The target is a bacterial polymerase nucleotidyl transferase domain-containing protein.

Target sequence: MDKAKIETILKELKERLTEIYGEDLIEIVLYGSYARGEASEDSDIDIFVLLKKVKNPFKERQKFAQIVWELSLKNDIVISALPVEYEQFQNKSLPIFCQAREEGVMI

Starting antibody Fv, numbered sequentially along each chain: VH: QVQLVQSGAEVKKTGSSVKVSCKASGYNFNDQDIHWVRQAPGQALEWMGHFRPALGSTKYNDKFKGRVTLTVDRSMSTAYMELSSLRSEDTAMYYCKTDDLYGSYWGQGTMVTVSS VL: DIVMTQSPDSLAVSLGERATINCKSSQSLVDSVDKKNELTWYQQKPGQPPKLLIYWASTRASGVPDRFSGSGSGTDFTLTISSLQAEDVAVYYCQNDYDAPLTFGQGTKVEIK

Folding the sequences together gives this model.
């Protein structure tokens, strides 16, 4: 699956998440193997859902789990969505965020 | 069954540091935040901060900013709380805790006594 | 910081009678997306860690007797023990689970009259 098709799917995801989060949704960031162009057909589509606040990440994932599942099923893919506070994403001391800022695609 | 087992009681002098361990079992260590809460004798519970294993990130109560360091060893499913520049008012029971969606699980507590 | 204020500080209740504990937060604890009240109640007996009683303001945790109930929303919350038992002698805490720092109330000591 090419990167342009994935970005189209993720833009639909962003639209649906905006309906529930409003201004609290800052960005969606594609990272990992798809962002590097190294993905296989079995690779997960790794994204950060950047929010103003994330109090409990597991409770936060429950808020959008249905949307992620529906888009994953519709497009026969696996979307791995991790909610992240925008301020933590900007933190320069966390390697996963440094990699995402270098390699990632803002949706 | 979720279980949190903490290291033993500590007696420390003012100005030193203490590091309390919290070994977790019975769940996937990366699925839940580890929180640290203390309670001075006869006092209320006080939230110190948490470590979020999913991201490798921390959040601290500003009251303790600069003195508390939260870390983990993922291979051992163990969380650590280090409190530096100890004062007599840091004498307290220190708890680790974690939550799933529907439950709250606490360690047995670690008494830290700080004397001059 | 969200300030959590409990009342009363202590409460003496006869066996089998109702005990009522109030908790007020300095701001709303309602999550804007799922509308849950992020308010948790704990019981702590001497020499023991706290034990979860109620989460989301009104949901009893597993194994908690039916005599414990939570109510309220927004900023005003109540823990009720409908028929006090001897084993309910403890200190009760509410906690803000909405936003860090995840502050606790000062505690309410419940005793047998």
């Amino acid at each position: 699956m090419d990167k342009a098709k994935i970005e189209t799917i993720l833009k639909e995801l962003k639209e649906r998440l905006t309906e529930i989060y409003g201004e609290d949704l800052i960005e969606i960031v594609l990272y990992g193997s798809y962002a590097r162009g190294e993905a296989s057909e079995d690779s997960d589509i790794d994204i950060f859902v950047l929010l103003k606040k994330v109090k409990n990440p597991f409770k936060e994932r429950q808020k959008f789990a249905q949307i992620v599942w529906e888009l994953s099923l519709k497009n026969d893919i696996v979307i791995s969505a991790l909610p992240v506070e925008y301020e933590q994403f900007q933190n320069k001391s966390l390697p996963i965020f440094c990699q995402a800022r270098e390699e990632g695609v803002m949706i | 069954q979720v279980q949190l087992v903490q290291s033993g009681a500590e007696v420390k002098k003012t100005g030193s540091s203490v590091k309390v361990s919290c070994k977790a079992s019975g769940y996937n260590f990366n699925d839940q935040d580890i929180h640290w809460v203390r309670q001075a004798p006869g006092q209320a519970l006080e939230w110190m901060g948490h470590f979020r294993p999913a991201l490798g990130s921390t959040k601290y109560n500003d009251k303790f900013k600069g003195r508390v360091t939260l870390t983990v060893d993922r291979s051992m499913s163990t969380a650590y709380m280090e409190l530096s520049s100890l004062r007599s008012e840091d004498t307290a029971m220190y708890y680790c805790k974690t939550d799933d969606l529907y439950g709250s699980y606490w360690g047995q507590g670690t008494m830290v006594t700080v004397s001059s | 910081d969200i300030v959590m204020t409990q009342s009363p500080d202590s409460l003496a209740v006869s066996l089998g009678e109702r005990a009522t504990i109030n908790c007020k937060s300095s701001q709303s604890l309602v999550d804007s997306v799922d509308k849950k009240n992020e308010l948790t109640w704990y019981q702590q007996k001497p020499g023991q860690p706290p034990k979860l009683l109620i989460y989301w303001a009104s949901t009893r945790a597993s194994g908690v007797p039916d005599r414990f109930s939570g109510s309220g929303s927004g900023t005003d919350f109540t823990l009720t023990i409908s028929s006090l038992q001897a084993e309910d002698v403890a200190v009760y805490y509410c906690q803000n689970d909405y936003d860090a720092p995840l502050t606790f109330g000062q505690g309410t000591k419940v005793e047998i009259k």

All structures and effects on binding described here are computed predictions, not measurements.

Under VH L101I, in CDR-H3, predicted affinity for the target holds steady. The starting design has no reliable binding position, whereas the new isoleucine rests against target F58 and Q62. Exchanging these similar hydrophobic side chains brings no clear gain, and the starting design stays.

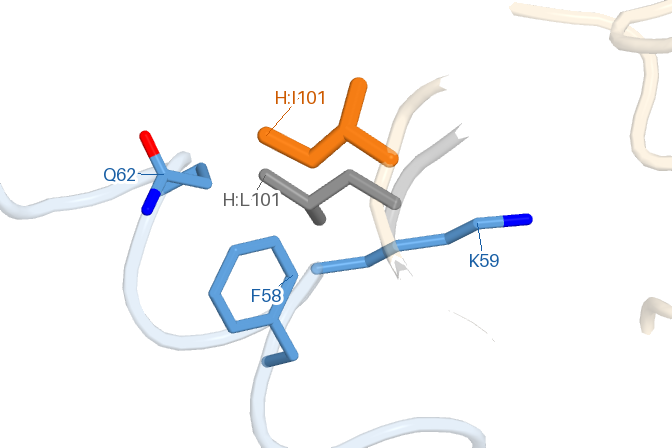
VH L101I with target F58, K59 and Q62; in close-ups, old side chains are gray, new ones orange and target residues blue. These views use one predicted model apiece and draw its polar contacts as dashes; the text counts only contacts that most of the models share.

The binder bearing VH L55I and T58S in CDR-H2 and VL D31V in CDR-L1 is predicted to stick to the target less well than the starting design. Neither design docks reliably, so contacts cannot explain the decline. The set is discarded.

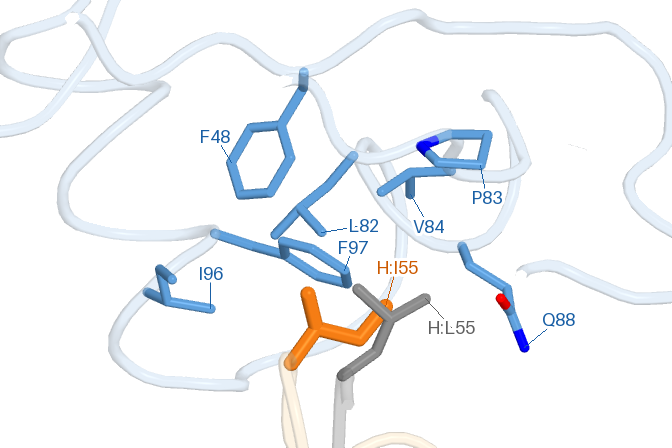
VH L55I with target F48, L82, P83, V84, Q88, I96 and F97.

When VL D31G is applied alone, modelled binding weakens. Glycine removes a negative charge and makes the loop more flexible, but with the binding position still uncertain, either could be responsible. The aspartate stays.

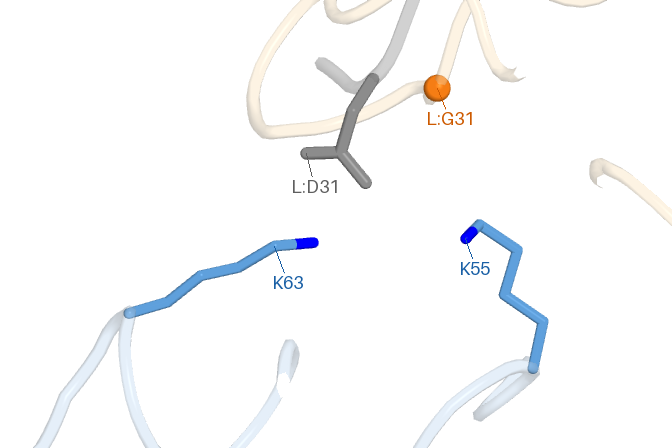
VL D31G with target K55 and K63.

After VL E38I, W56N and D99R, one in each VL CDR, the predicted interface is less stable. The set removes two acidic side chains and an aromatic ring while adding a positive charge. No dependable complex forms to show which matters, and none is kept.

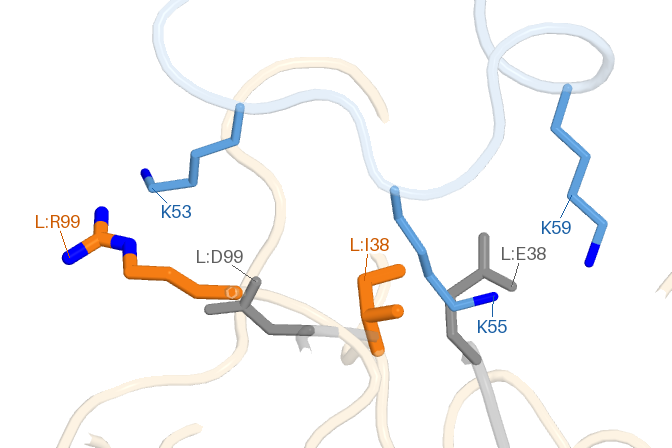
VL D99R and E38I with target K53, K55 and K59.

Modelling suggests that VH D33N in CDR-H1, together with VL V33Y in CDR-L1, weakens the interface. One replacement neutralizes a charge and the other adds bulk. Docking remains unresolved, leaving the cause open, and both are dropped.

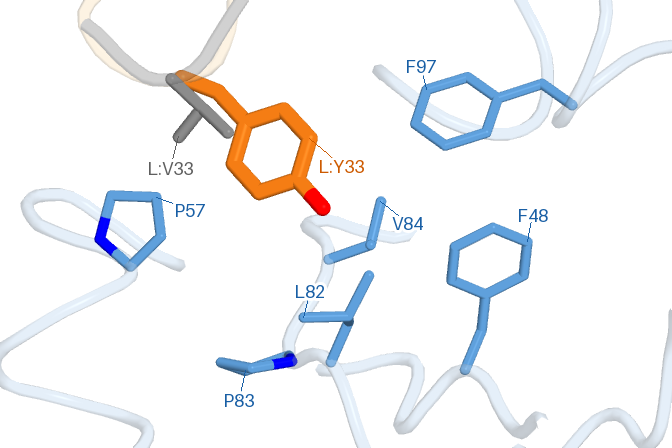
VL V33Y with target F48, P57, L82, P83, V84 and F97, with the old binder laid onto the new pose.

With VH Q32Y in CDR-H1 and VH R52K and S57N in CDR-H2, the binder is expected to bind less tightly. Again there are no trustworthy contacts to compare, and the starting design remains the best design so far.

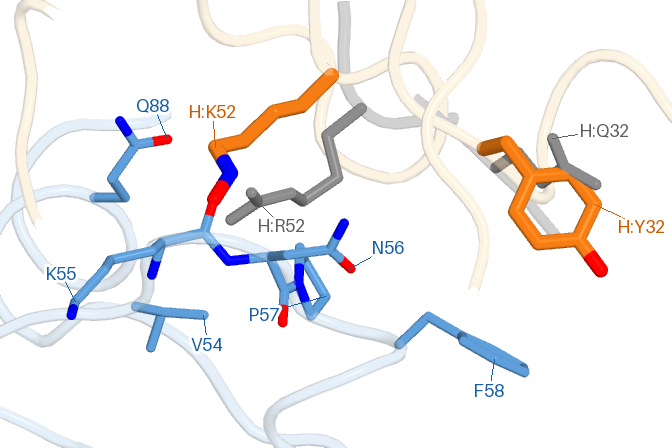
VH R52K and Q32Y with target V54, K55, N56, P57, F58 and Q88.

Under VL D31S, predicted affinity goes down, and the replacement is rejected. The binder's placement is still uncertain. However, serine and glycine each do worse than aspartate here, which suggests that the carboxylate itself is useful.

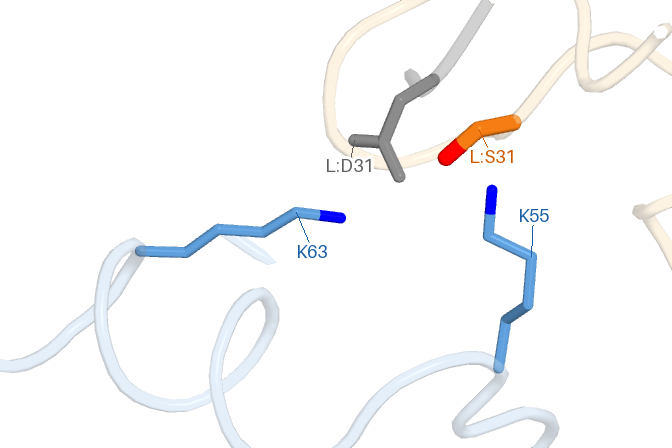
VL D31S with target K55 and K63.

The binder bearing VH G56E in CDR-H2 and VL A100I in CDR-L3 is predicted to stick better than the starting design. It now adopts a defined position, with VH E56 grazing target L94 and VL I100 grazing target K55. Such light contacts hardly explain the gain; the larger side chains may instead help to shape their loops. Both enter the best design so far, their separate contributions unknown.

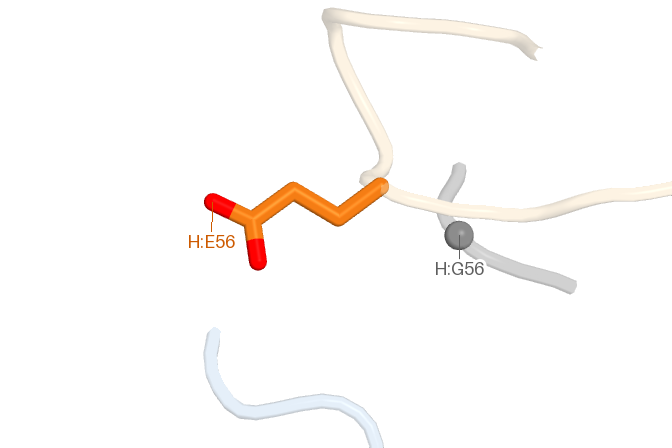
VH G56E, with no target residue close enough to be drawn.

When VH D31I in CDR-H1 and VH E56R are applied, computed binding weakens. VH D31 and E56 lie at the edges of target R61 and L94, respectively, and without them the defined position is lost. A more positive binder may suit this lysine- and arginine-rich surface poorly. Neither replacement is kept.

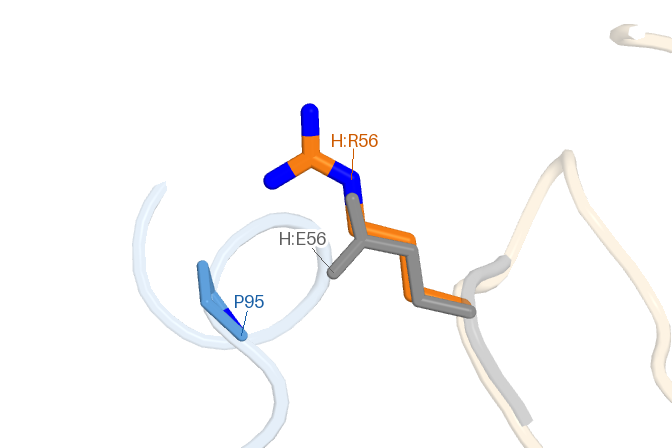
VH E56R with target P95, with the variant laid onto the earlier design's pose.

After VH R52K, VH D99H in CDR-H3 and VL D99N in CDR-L3, the predicted interface is much less stable. Beforehand, VH R52 rests on target P57 and hydrogen-bonds to the backbone of target P83, though it lies near the like-charged target R61. VH D99 contacts target F58, while VL D99 forms a salt bridge with target K53 and leans on target K55. The variant no longer docks reliably, plausibly because several anchors change at once, and is discarded.

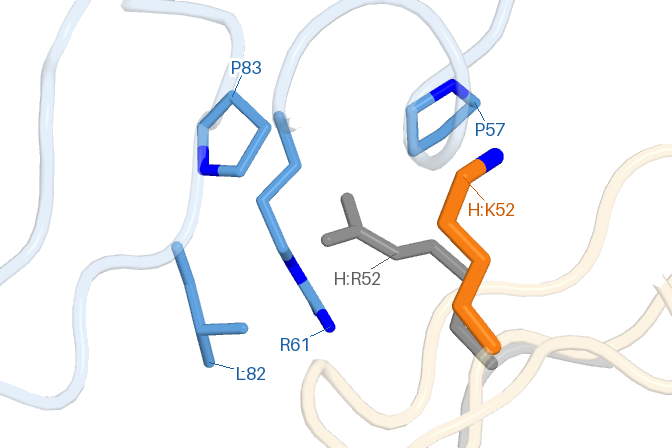
VH R52K with target P57, R61, L82 and P83, with the variant laid onto the earlier design's pose.

Modelling suggests that VH T58I weakens the interface. The threonine only brushes target K92, yet with isoleucine the binder's placement becomes uncertain. So marginal a contact does not account for this, and the threonine stays.

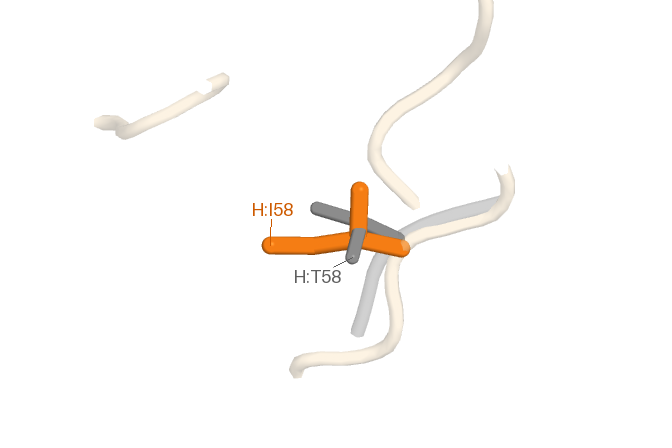
VH T58I, with no target residue close enough to be drawn.

With VH A54I, in CDR-H2, the binder is expected to bind more tightly. The alanine only skims target I96, whereas isoleucine sits against target F58 and L82, probably burying more hydrophobic surface. The binder also shifts. VH R52 moves its hydrogen bond from the backbone of target P83 to that of K55, and VH D99 leaves target F58 to hydrogen-bond with N56. VH L101 gains contact with target K59, while VH H50 loses target P57. This becomes the best design so far.

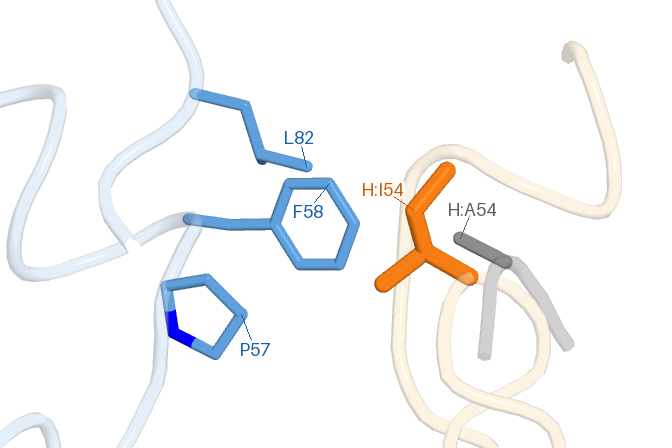
VH A54I with target P57, F58 and L82, with the old binder laid onto the new pose.

Under VL D99G, predicted affinity goes down. The aspartate lies against target K55, which glycine scarcely reaches. Contacts of VH E56 with target L94 and VL D31 with target K63 also lapse, suggesting that this acidic side chain helps to seat the whole Fv. The aspartate is retained.

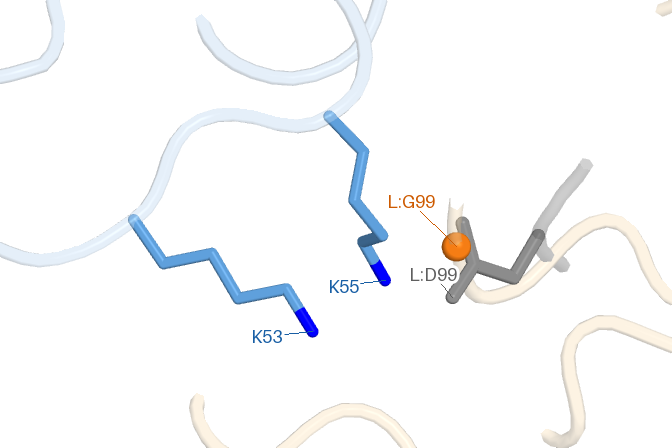
VL D99G with target K53 and K55.

The binder bearing VH E56F is predicted to stick less well than the best design so far. Glutamate rests on target L94, but phenylalanine only grazes it, and VL D31 loses its contact with target K63. The rigid ring apparently fits this spot less well than the flexible glutamate, despite the hydrophobic neighbour. It is not kept.

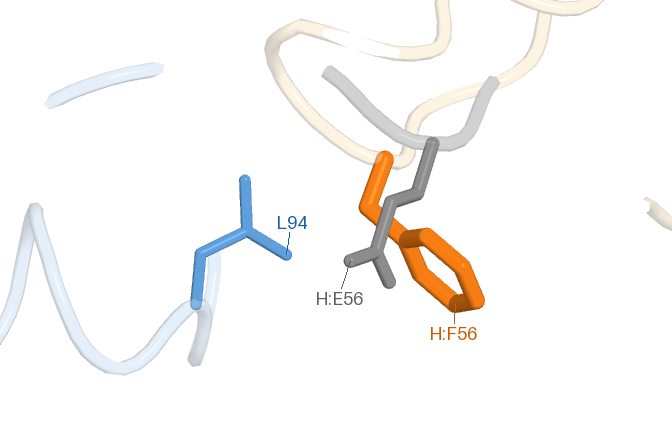
VH E56F with target L94.

When VH R52F, I54A and L101A are applied, modelled binding strengthens. VH F52 gives up the arginine's hydrogen bond to the target K55 backbone but covers target F58 as well as P57. The restored VH A54 no longer holds target F58 and L82, and VH A101 only brushes target F58 and Q62, where leucine lay against K59 and Q62.

The binder shifts again: VH D31 gains a salt bridge and a backbone hydrogen bond with target R61, VH Q32 meets target F58, and VH D99 loses its bond to target N56. The ring may take over the hydrophobic role of VH I54 while removing positive charge from a basic surface, but no replacement is isolated. All three are carried forward.

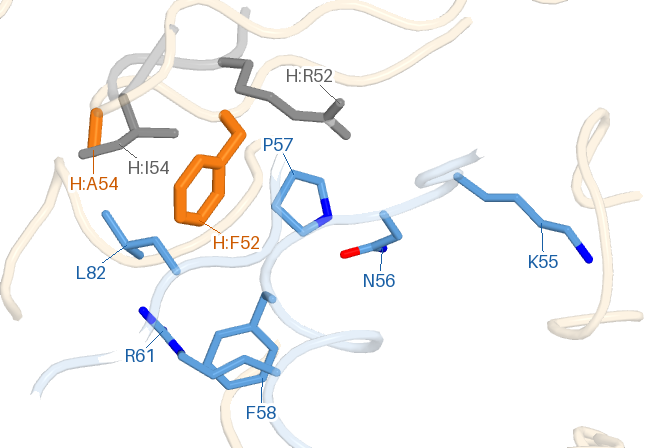
VH R52F and I54A with target K55, N56, P57, F58, R61 and L82.

After VL V33T, the predicted interface is less stable. Both side chains contact target I20, Y21 and K63, so the contacts alone do not explain the difference. Threonine swaps a methyl for a hydroxyl, which probably suits this largely nonpolar patch less well. The valine stays.

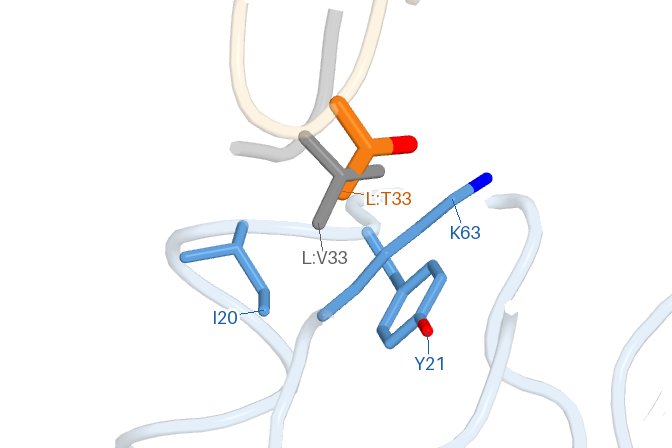
VL V33T with target I20, Y21 and K63.

Modelling suggests that VL L102E, in CDR-L3, strengthens the interface. The leucine makes no consistent target contact, whereas glutamate forms a salt bridge with target K59. VL D97 also gains contact with that lysine, while VL E38 loses its salt bridge to it. The new acidic arrangement presumably holds the lysine better, and it enters the best design so far.

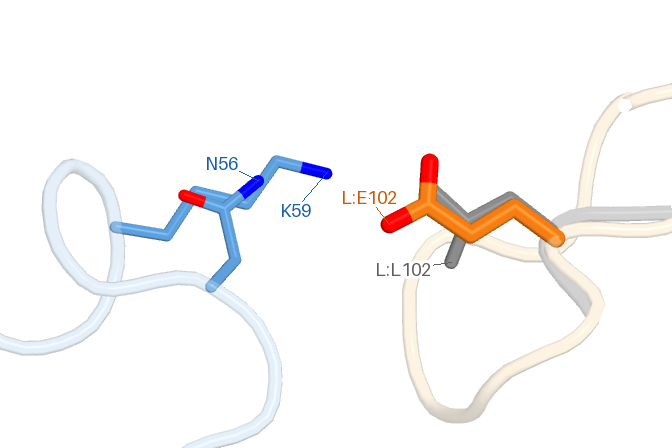
VL L102E with target N56 and K59.

With VH T58Y and VL K36N, the latter in CDR-L1, the binder is expected to bind about as tightly. Neither position engages the target consistently before or after, which fits the neutral outcome. Neither replacement is adopted.

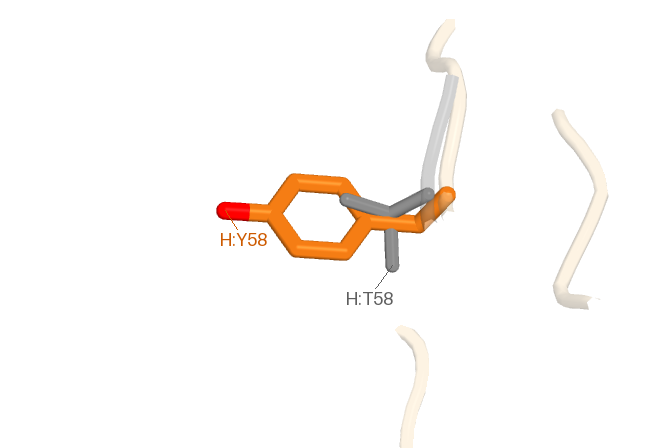
VH T58Y and VL K36N, with no target residue close enough to be drawn.

The best design overall carries VH R52F, G56E and L101A with VL A100I and L102E. It has a well-defined modelled interface and is predicted to bind far better than the starting design.

Final sequence: VH: QVQLVQSGAEVKKTGSSVKVSCKASGYNFNDQDIHWVRQAPGQALEWMGHFFPALESTKYNDKFKGRVTLTVDRSMSTAYMELSSLRSEDTAMYYCKTDDAYGSYWGQGTMVTVSS VL: DIVMTQSPDSLAVSLGERATINCKSSQSLVDSVDKKNELTWYQQKPGQPPKLLIYWASTRASGVPDRFSGSGSGTDFTLTISSLQAEDVAVYYCQNDYDIPETFGQGTKVEIK

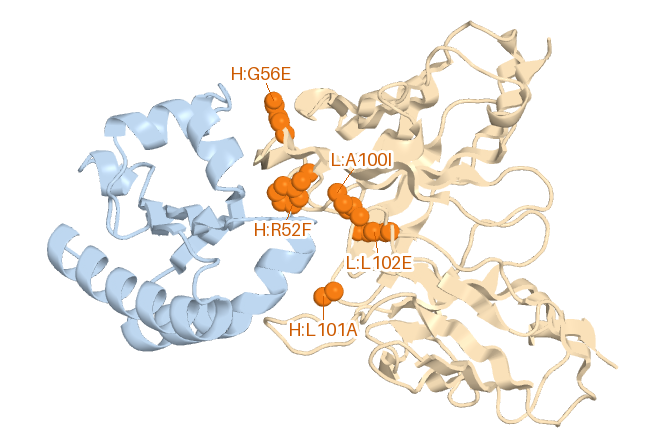
The final complex, with the target pale blue, the binder pale orange and side chains that differ from the start as orange spheres.

The predictions favor a binder that combines hydrophobic packing with acidic partners for the target's basic residues. In CDR-H2, aromatic VH F52 covers target P57, F58 and L82, and aliphatic VH L55 meets target P57, L82, V84 and F97. Nonpolar VL V33 serves a second patch at target I20 and Y21.

The salt bridges pair VH D31 with target R61, VL D31 with target K63, VL D99 with target K55, and VL D97 and E102 with target K59. VH K59 supplies the reverse pairing with target E85. Polar VH D33 and H50 hydrogen-bond to target N56 and the K55 backbone, respectively. VH E56 rests on target L94 and, like VH L55, bonds through its backbone to target K92.

The predictions disfavor trading the aspartates at VL 31 or VL 99 for small neutral residues, placing threonine at VL 33, or putting phenylalanine at VH 56 or isoleucine at VH 58. Added positive charge also looks unpromising, although it appears only in combined replacements.